# Editing a minibinder against a DUF5678 domain-containing protein

The target was a DUF5678 domain-containing protein from Bacillales.

Target sequence: MNWEDVRQAFPKHWVLIEATGAYTNGQSERILEEITPLKKFSNSPEAMRAYQEIHREEPNRELYVLHTSRKRPNIIEKKRVGVRR

Starting binder sequence: SEKEEAFYAVVILAFRILASLQRRKLLTLSIIRKVKEIGLSILRKYGVSESHLKEFVEFIEEFEKAQ

Structure prediction before any mutation:
């Protein structure tokens, strides 16, 4: 799924998603090509609790808490010293 | 609305800052409190509801609990 597919499936919700296909472009923006929605929530504290539970056990999974009312994820991945390979 | 967009934007920005620092093992209670103070200041300037202010605080608290 892309972000628009997630927005249509879960309108007006907080979502915990996993980026299963993503890359960082030359503008330090993280582009999510493949998204797996894990769970929807009515409020952000519940979404964050779910995030923390998974992050504790699997810290290498690329997870985001987003709200589906937003047309773009707007994820910026800047490093303090520059782009890394 | 503009108020709702401000709320979502502030929560999502706070999430990214705190989650990034957490992954890098750089997150401290001092930083979490600072992000909370700044976030509340912004949200109040936009005039978001008391319900949204409370939700933002509860969201930030999830990072404190994870410390």
């Amino acid at each position: 799924m892309n972000w628009e597919d997630v927005r249509q499936a879960f309108p007006k919700h907080w979502v915990l998603i996993e980026a299963t296909g993503a890359y960082t472009n030359g503008q330090s923006e993280r582009i999510l090509e493949e998204i797996t929605p894990l769970k929807k929530f009515s409020n952000s504290p519940e979404a964050m609790r779910a995030y923390q539970e998974i992050h504790r056990e699997e810290p290498n999974r690329e997870l985001y808490v987003l709200h589906t009312s937003r047309k773009r994820p707007n994820i910026i991945e800047k490093k303090r010293v520059g782009v890394r390979r | 609305s503009e108020k709702e967009e401000a709320f979502y934007a502030v929560v999502i920005l706070a999430f990214r800052i705190l989650a990034s620092l957490q992954r890098r093992k750089l997150l401290t209670l001092s930083i979490i409190r600072k992000v909370k103070e700044i976030g509340l200041s912004i949200l109040r300037k936009y005039g978001v509801s008391e319900s949204h202010l409370k939700e933002f605080v509860e969201f930030i608290e999830e990072f404190e609990k994870a410390q």

All structures and outcomes described here were predicted by computation, and none was measured.

## Around the target's W14 and S44

Y to P at position 8: probably a much worse binder, by prediction. In the baseline, the starting design, Y8 of the binder's helix 1 lay against the target's W14, H67 and S69. Proline reached only W14. It has no aromatic ring and no backbone NH for a helical hydrogen bond, so both lost coverage and a strained helix may have contributed.

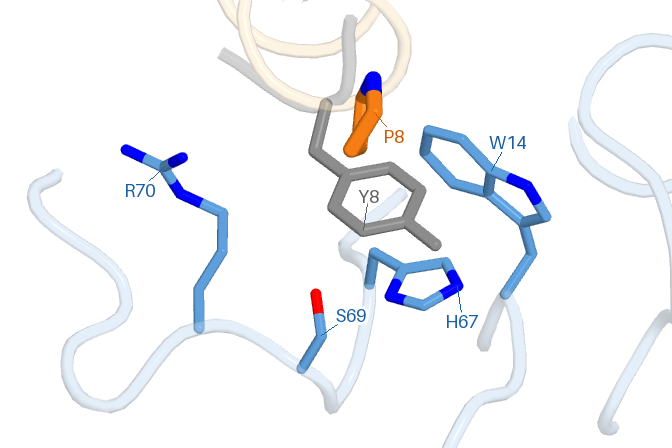
Y to P at binder position 8 beside target W14, H67, S69 and R70, with the old side chain gray, the new one orange and the target's residues blue. Throughout, dashed lines are the polar contacts of just the one model drawn; the description keeps to bonds found in a majority of the models.

In the variant with E to S at position 55, predicted recognition of the target was far poorer. The binder's E55, in helix 3, had touched the target's N43 and P45 and hydrogen-bonded to S44, including its backbone. With serine, the complex could not be modelled reliably. Serine can form hydrogen bonds, but was probably too short to make these.

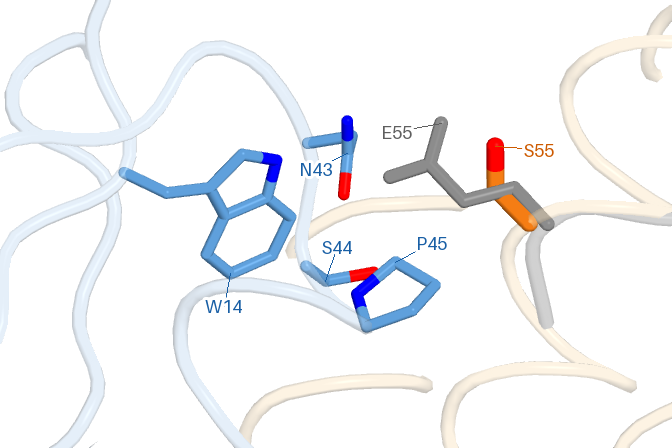
E to S at position 55, laid onto the baseline's pose, with target W14, N43, S44 and P45.

The model output for I to T at position 12 was essentially unaltered binding. I12, in helix 1, had rested on the target's W14, L66 and R70. The smaller, more polar threonine kept only R70, while the binder's Q22 gained contact with target H55. The hydrophobic contacts of I12 appeared dispensable, and the baseline stayed as it was.

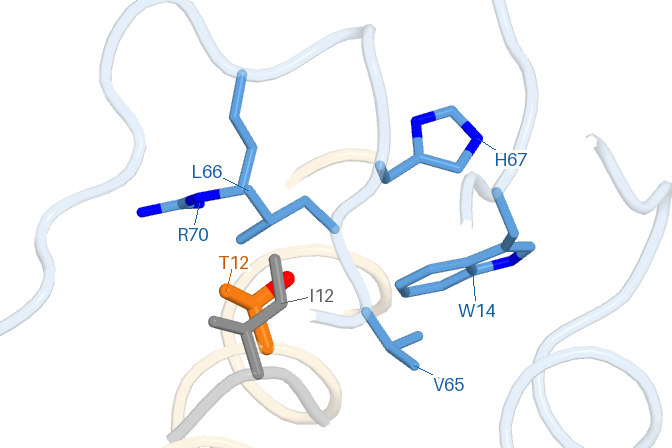
I to T at position 12, with target W14, V65, L66, H67 and R70.

## The target's M48 surface and its flanks

With F to W introduced at position 15, the predicted affinity for the target fell. F15, in helix 1, had sat among the target's M48, Y51, Y64 and V65. Tryptophan kept these and added L63, but the binder's R16 lost target I75 and its F59 lost target S44. The larger ring may have pushed neighboring parts of the interface apart.

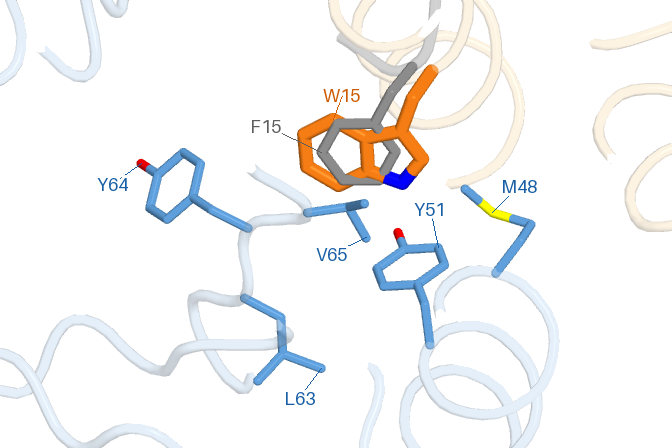
F to W at position 15, with target M48, Y51, L63, Y64 and V65.

F to Y at position 63 gave what was predicted to be a much worse binder. F63, in helix 3, had leaned on the target's M48, and the tyrosine variant had no trustworthy placement. The only addition was a hydroxyl group, which may have been crowded or buried without a hydrogen-bond partner.

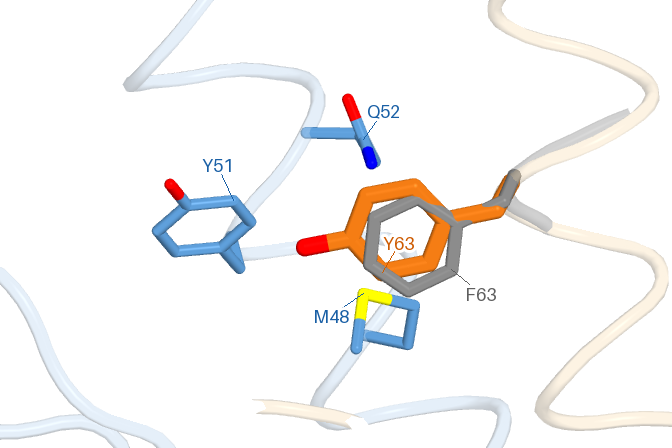
F to Y at position 63, with target M48, Y51 and Q52.

In the variant with V to A at position 11, modelled recognition of the target was much poorer. V11, in helix 1, had touched only the target's W14, yet with alanine the prediction did not settle on a credible complex. Valine's branched side chain probably filled space beside the tryptophan ring that a methyl group could not.

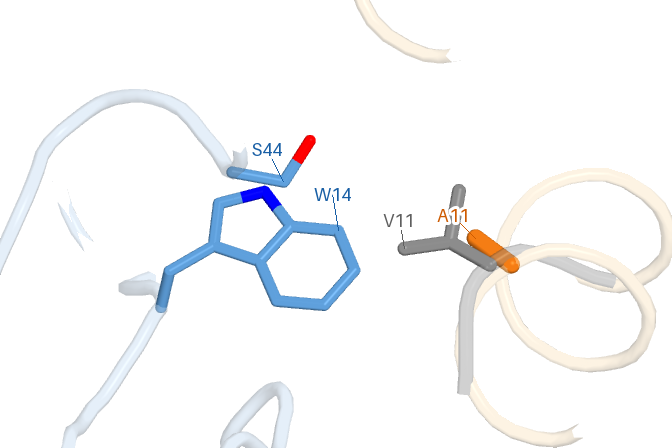
V to A at position 11, laid onto the baseline's pose, with target W14 and S44.

For E to M at position 55, the model reported severely impaired binding. Methionine retained the glutamate's contacts with target N43 and P45, but not its hydrogen bonds to S44. Farther along helix 3, the binder's A66 left target Q52 and its K65 moved away from target R49. Together with the serine result, this suggested that the position needed both reach and a good hydrogen-bond acceptor. A carboxylate is well suited to the exposed backbone NH groups at the start of a helix, where S44 lay.

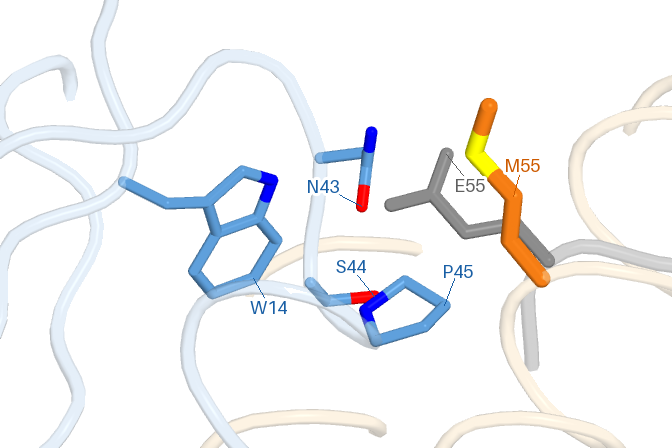
E to M at position 55, with target W14, N43, S44 and P45.

## Helix 3 along the target's S44 to R56

With A to N introduced at position 66, the computed affinity dropped sharply. A66, near the end of helix 3, had fitted against the target's Q52. Asparagine lost that contact and only grazed target R56. The binder's R16 also lost target I75, and K65 again drew away from target R49. Asparagine is short, polar and less suited to helices than alanine, so it may have unsettled this end of the binder.

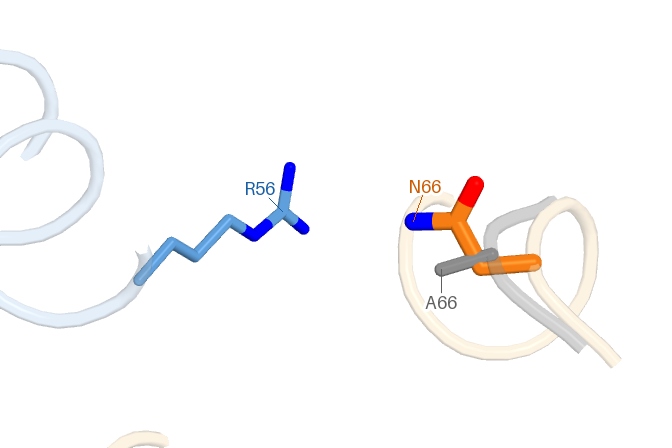
A to N at position 66, with the baseline binder laid onto the new pose and target R56 drawn.

F to L at position 59: probably a far worse binder, according to the model. F59, in helix 3, had covered the target's S44 and M48. With leucine, no dependable binding geometry emerged. Hydrophobicity alone seemed insufficient, perhaps because the site required the size and flat face of the ring.

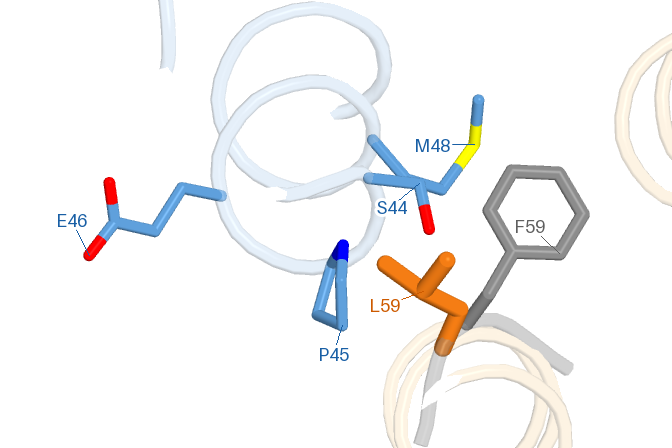
F to L at position 59, laid onto the baseline's pose, with target S44, P45, E46 and M48.

In the variant with A to R at position 66, predicted recognition of the target was intact. Arginine kept the alanine's contact with target Q52, although it brought a positive charge near target R56. Size was therefore an unlikely explanation for the asparagine result. Alanine and arginine both favor helices and both touched Q52, which may have mattered more. The starting design remained the baseline.

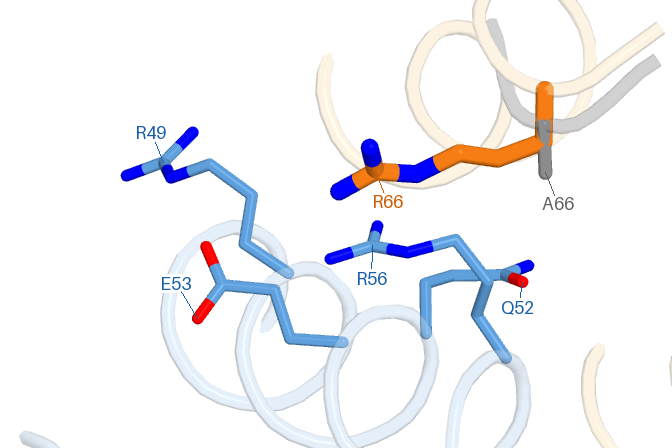
A to R at position 66, with target R49, Q52, E53 and R56.

## Along the binder's helix 1

The model output for S to R at position 20 was improved binding. Neither the serine nor the arginine made a persistent contact with the target, although the binder's Q22 gained contact with target H55. That contact had also appeared with threonine at position 12, without benefit, so the contacts did not explain the result. Arginine may have stabilized helix 1. The edit was carried forward into a new baseline.

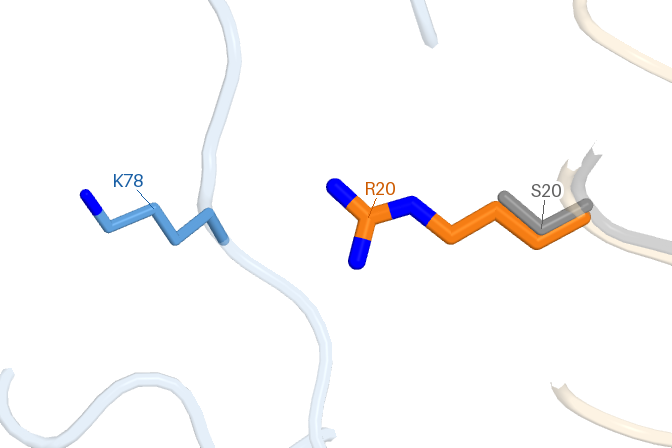
S to R at position 20, with target K78.

With I to E introduced at position 12, the predicted affinity held about steady against the R20 baseline. Glutamate gave up the isoleucine's contact with target W14 but kept L66, reached P73, formed a salt bridge with R70 and hydrogen-bonded to the backbone of N74. Elsewhere, the binder's Y8 gained target R70 and its A19 lost target Y51. The new polar bonds may only have offset the lost contacts and the cost of stripping water from a charge. The edit was not kept.

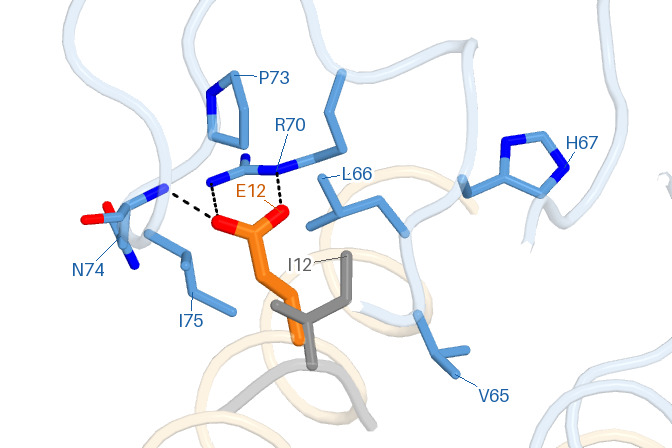
I to E at position 12, with target V65, L66, H67, R70, P73, N74 and I75.

F to Y at position 15 produced a design predicted to bind much worse. Phenylalanine had occupied the site lined by target M48, Y51, Y64 and V65, whereas tyrosine left the binder's placement uncertain. Tryptophan had also been unfavorable here. Both are larger than phenylalanine and carry a polar group, which pointed to a snug, largely nonpolar pocket.

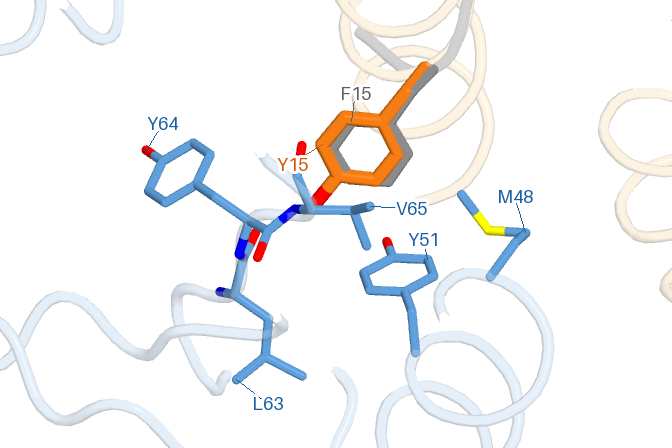
F to Y at position 15, with target M48, Y51, L63, Y64 and V65.

In the variant with R to Y at position 23, modelled recognition of the target was about the same. In the baseline, the binder's R23 had stood near the like charge of target R84. Tyrosine removed that pairing and lay against target H55 and P59. The binder's E5 and Y8 gained contact with target R70, but its I12 lost R70, F15 lost Y64 and R16 lost I75. Gains and losses along helix 1 appeared to cancel, and the baseline was unchanged.

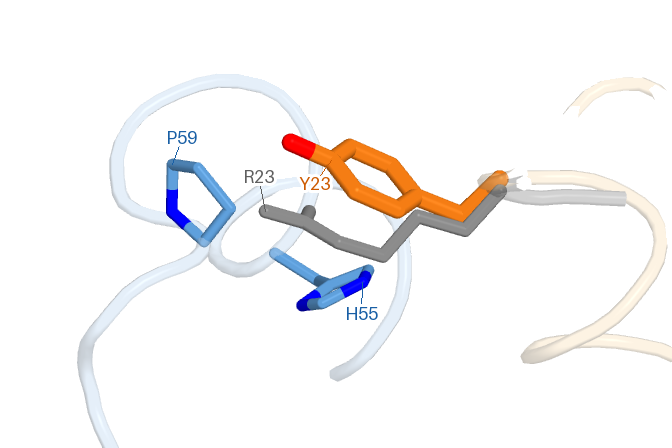
R to Y at position 23, with the baseline binder laid onto the new pose and target H55 and P59 drawn.

## Near the target's R49 and N74

For E to N at position 62, the model indicated greatly impaired binding. E62, in helix 3, had touched the target's M48 and R49 and formed a salt bridge with R49. Asparagine still touched both and hydrogen-bonded to the backbone of target P45, but the salt bridge was gone. The binder's A66 also lost target Q52, and K65 shifted away from R49. The charge pair probably helped hold down this end of the helix, though asparagine's weaker helix preference may have contributed too.

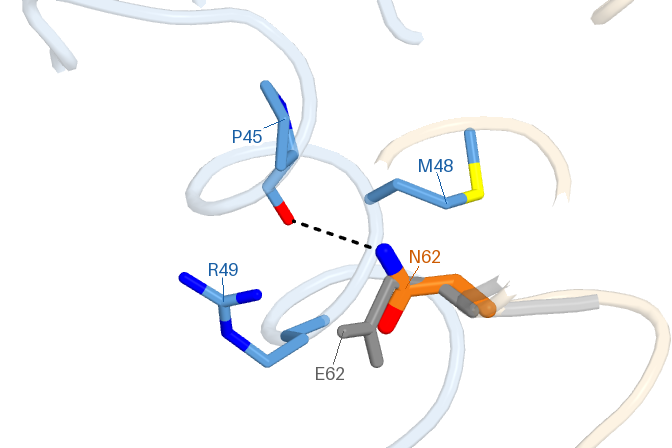
E to N at position 62, with target P45, M48 and R49.

With R to Q introduced at position 16, the predicted affinity for the target rose. In the baseline, R16 of helix 1 had touched only the target's I75. Glutamine kept that contact and hydrogen-bonded to the backbone of target N74 and I76. Its amide can both donate and accept hydrogen bonds, which probably suited this exposed stretch of backbone. The edit was carried forward.

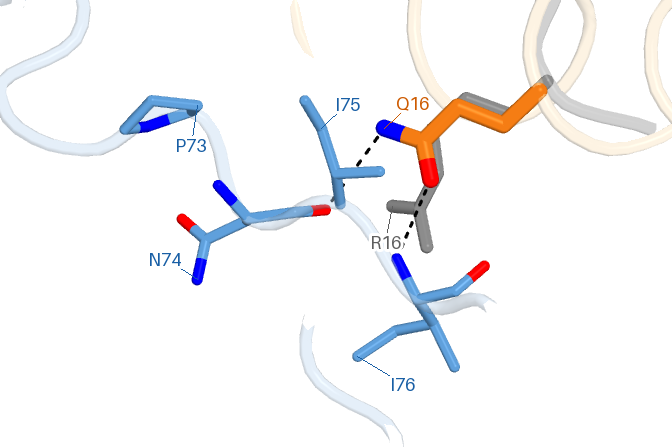
R to Q at position 16, with target P73, N74, I75 and I76.

## The final design

The best design combined S to R at position 20 with R to Q at position 16. Its interface was modelled with confidence, and it was predicted to bind far better than the starting design.

Final sequence: SEKEEAFYAVVILAFQILARLQRRKLLTLSIIRKVKEIGLSILRKYGVSESHLKEFVEFIEEFEKAQ

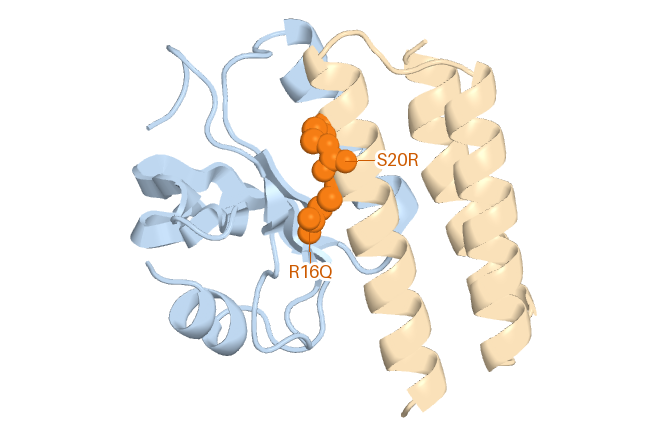
The whole final complex, with the target pale blue, the binder pale orange and the side chains that differ from the start as orange spheres.

## What this target wants

The predictions favored a closely fitted nonpolar core, with the binder's F15, F59 and F63 around target M48, and its Y8 and V11 against target W14. They disfavored a hydroxyl on the ring at 15 or 63, tryptophan at 15, smaller side chains at 11 or 59, and proline at 8.

Around that core, they favored specific polar partners on the binder: glutamate at 55 for target S44, glutamate at 62 for target R49, and glutamine at 16 for the target backbone at N74 and I76. Neutral replacements for either glutamate fared badly, even when nearby contacts survived.

Binder positions 12 and 23 tolerated different chemistry without gain. Position 66 accepted the helix-favoring alanine or arginine against target Q52, but not asparagine. At position 20, the predictions preferred arginine to serine despite no lasting contact with the target.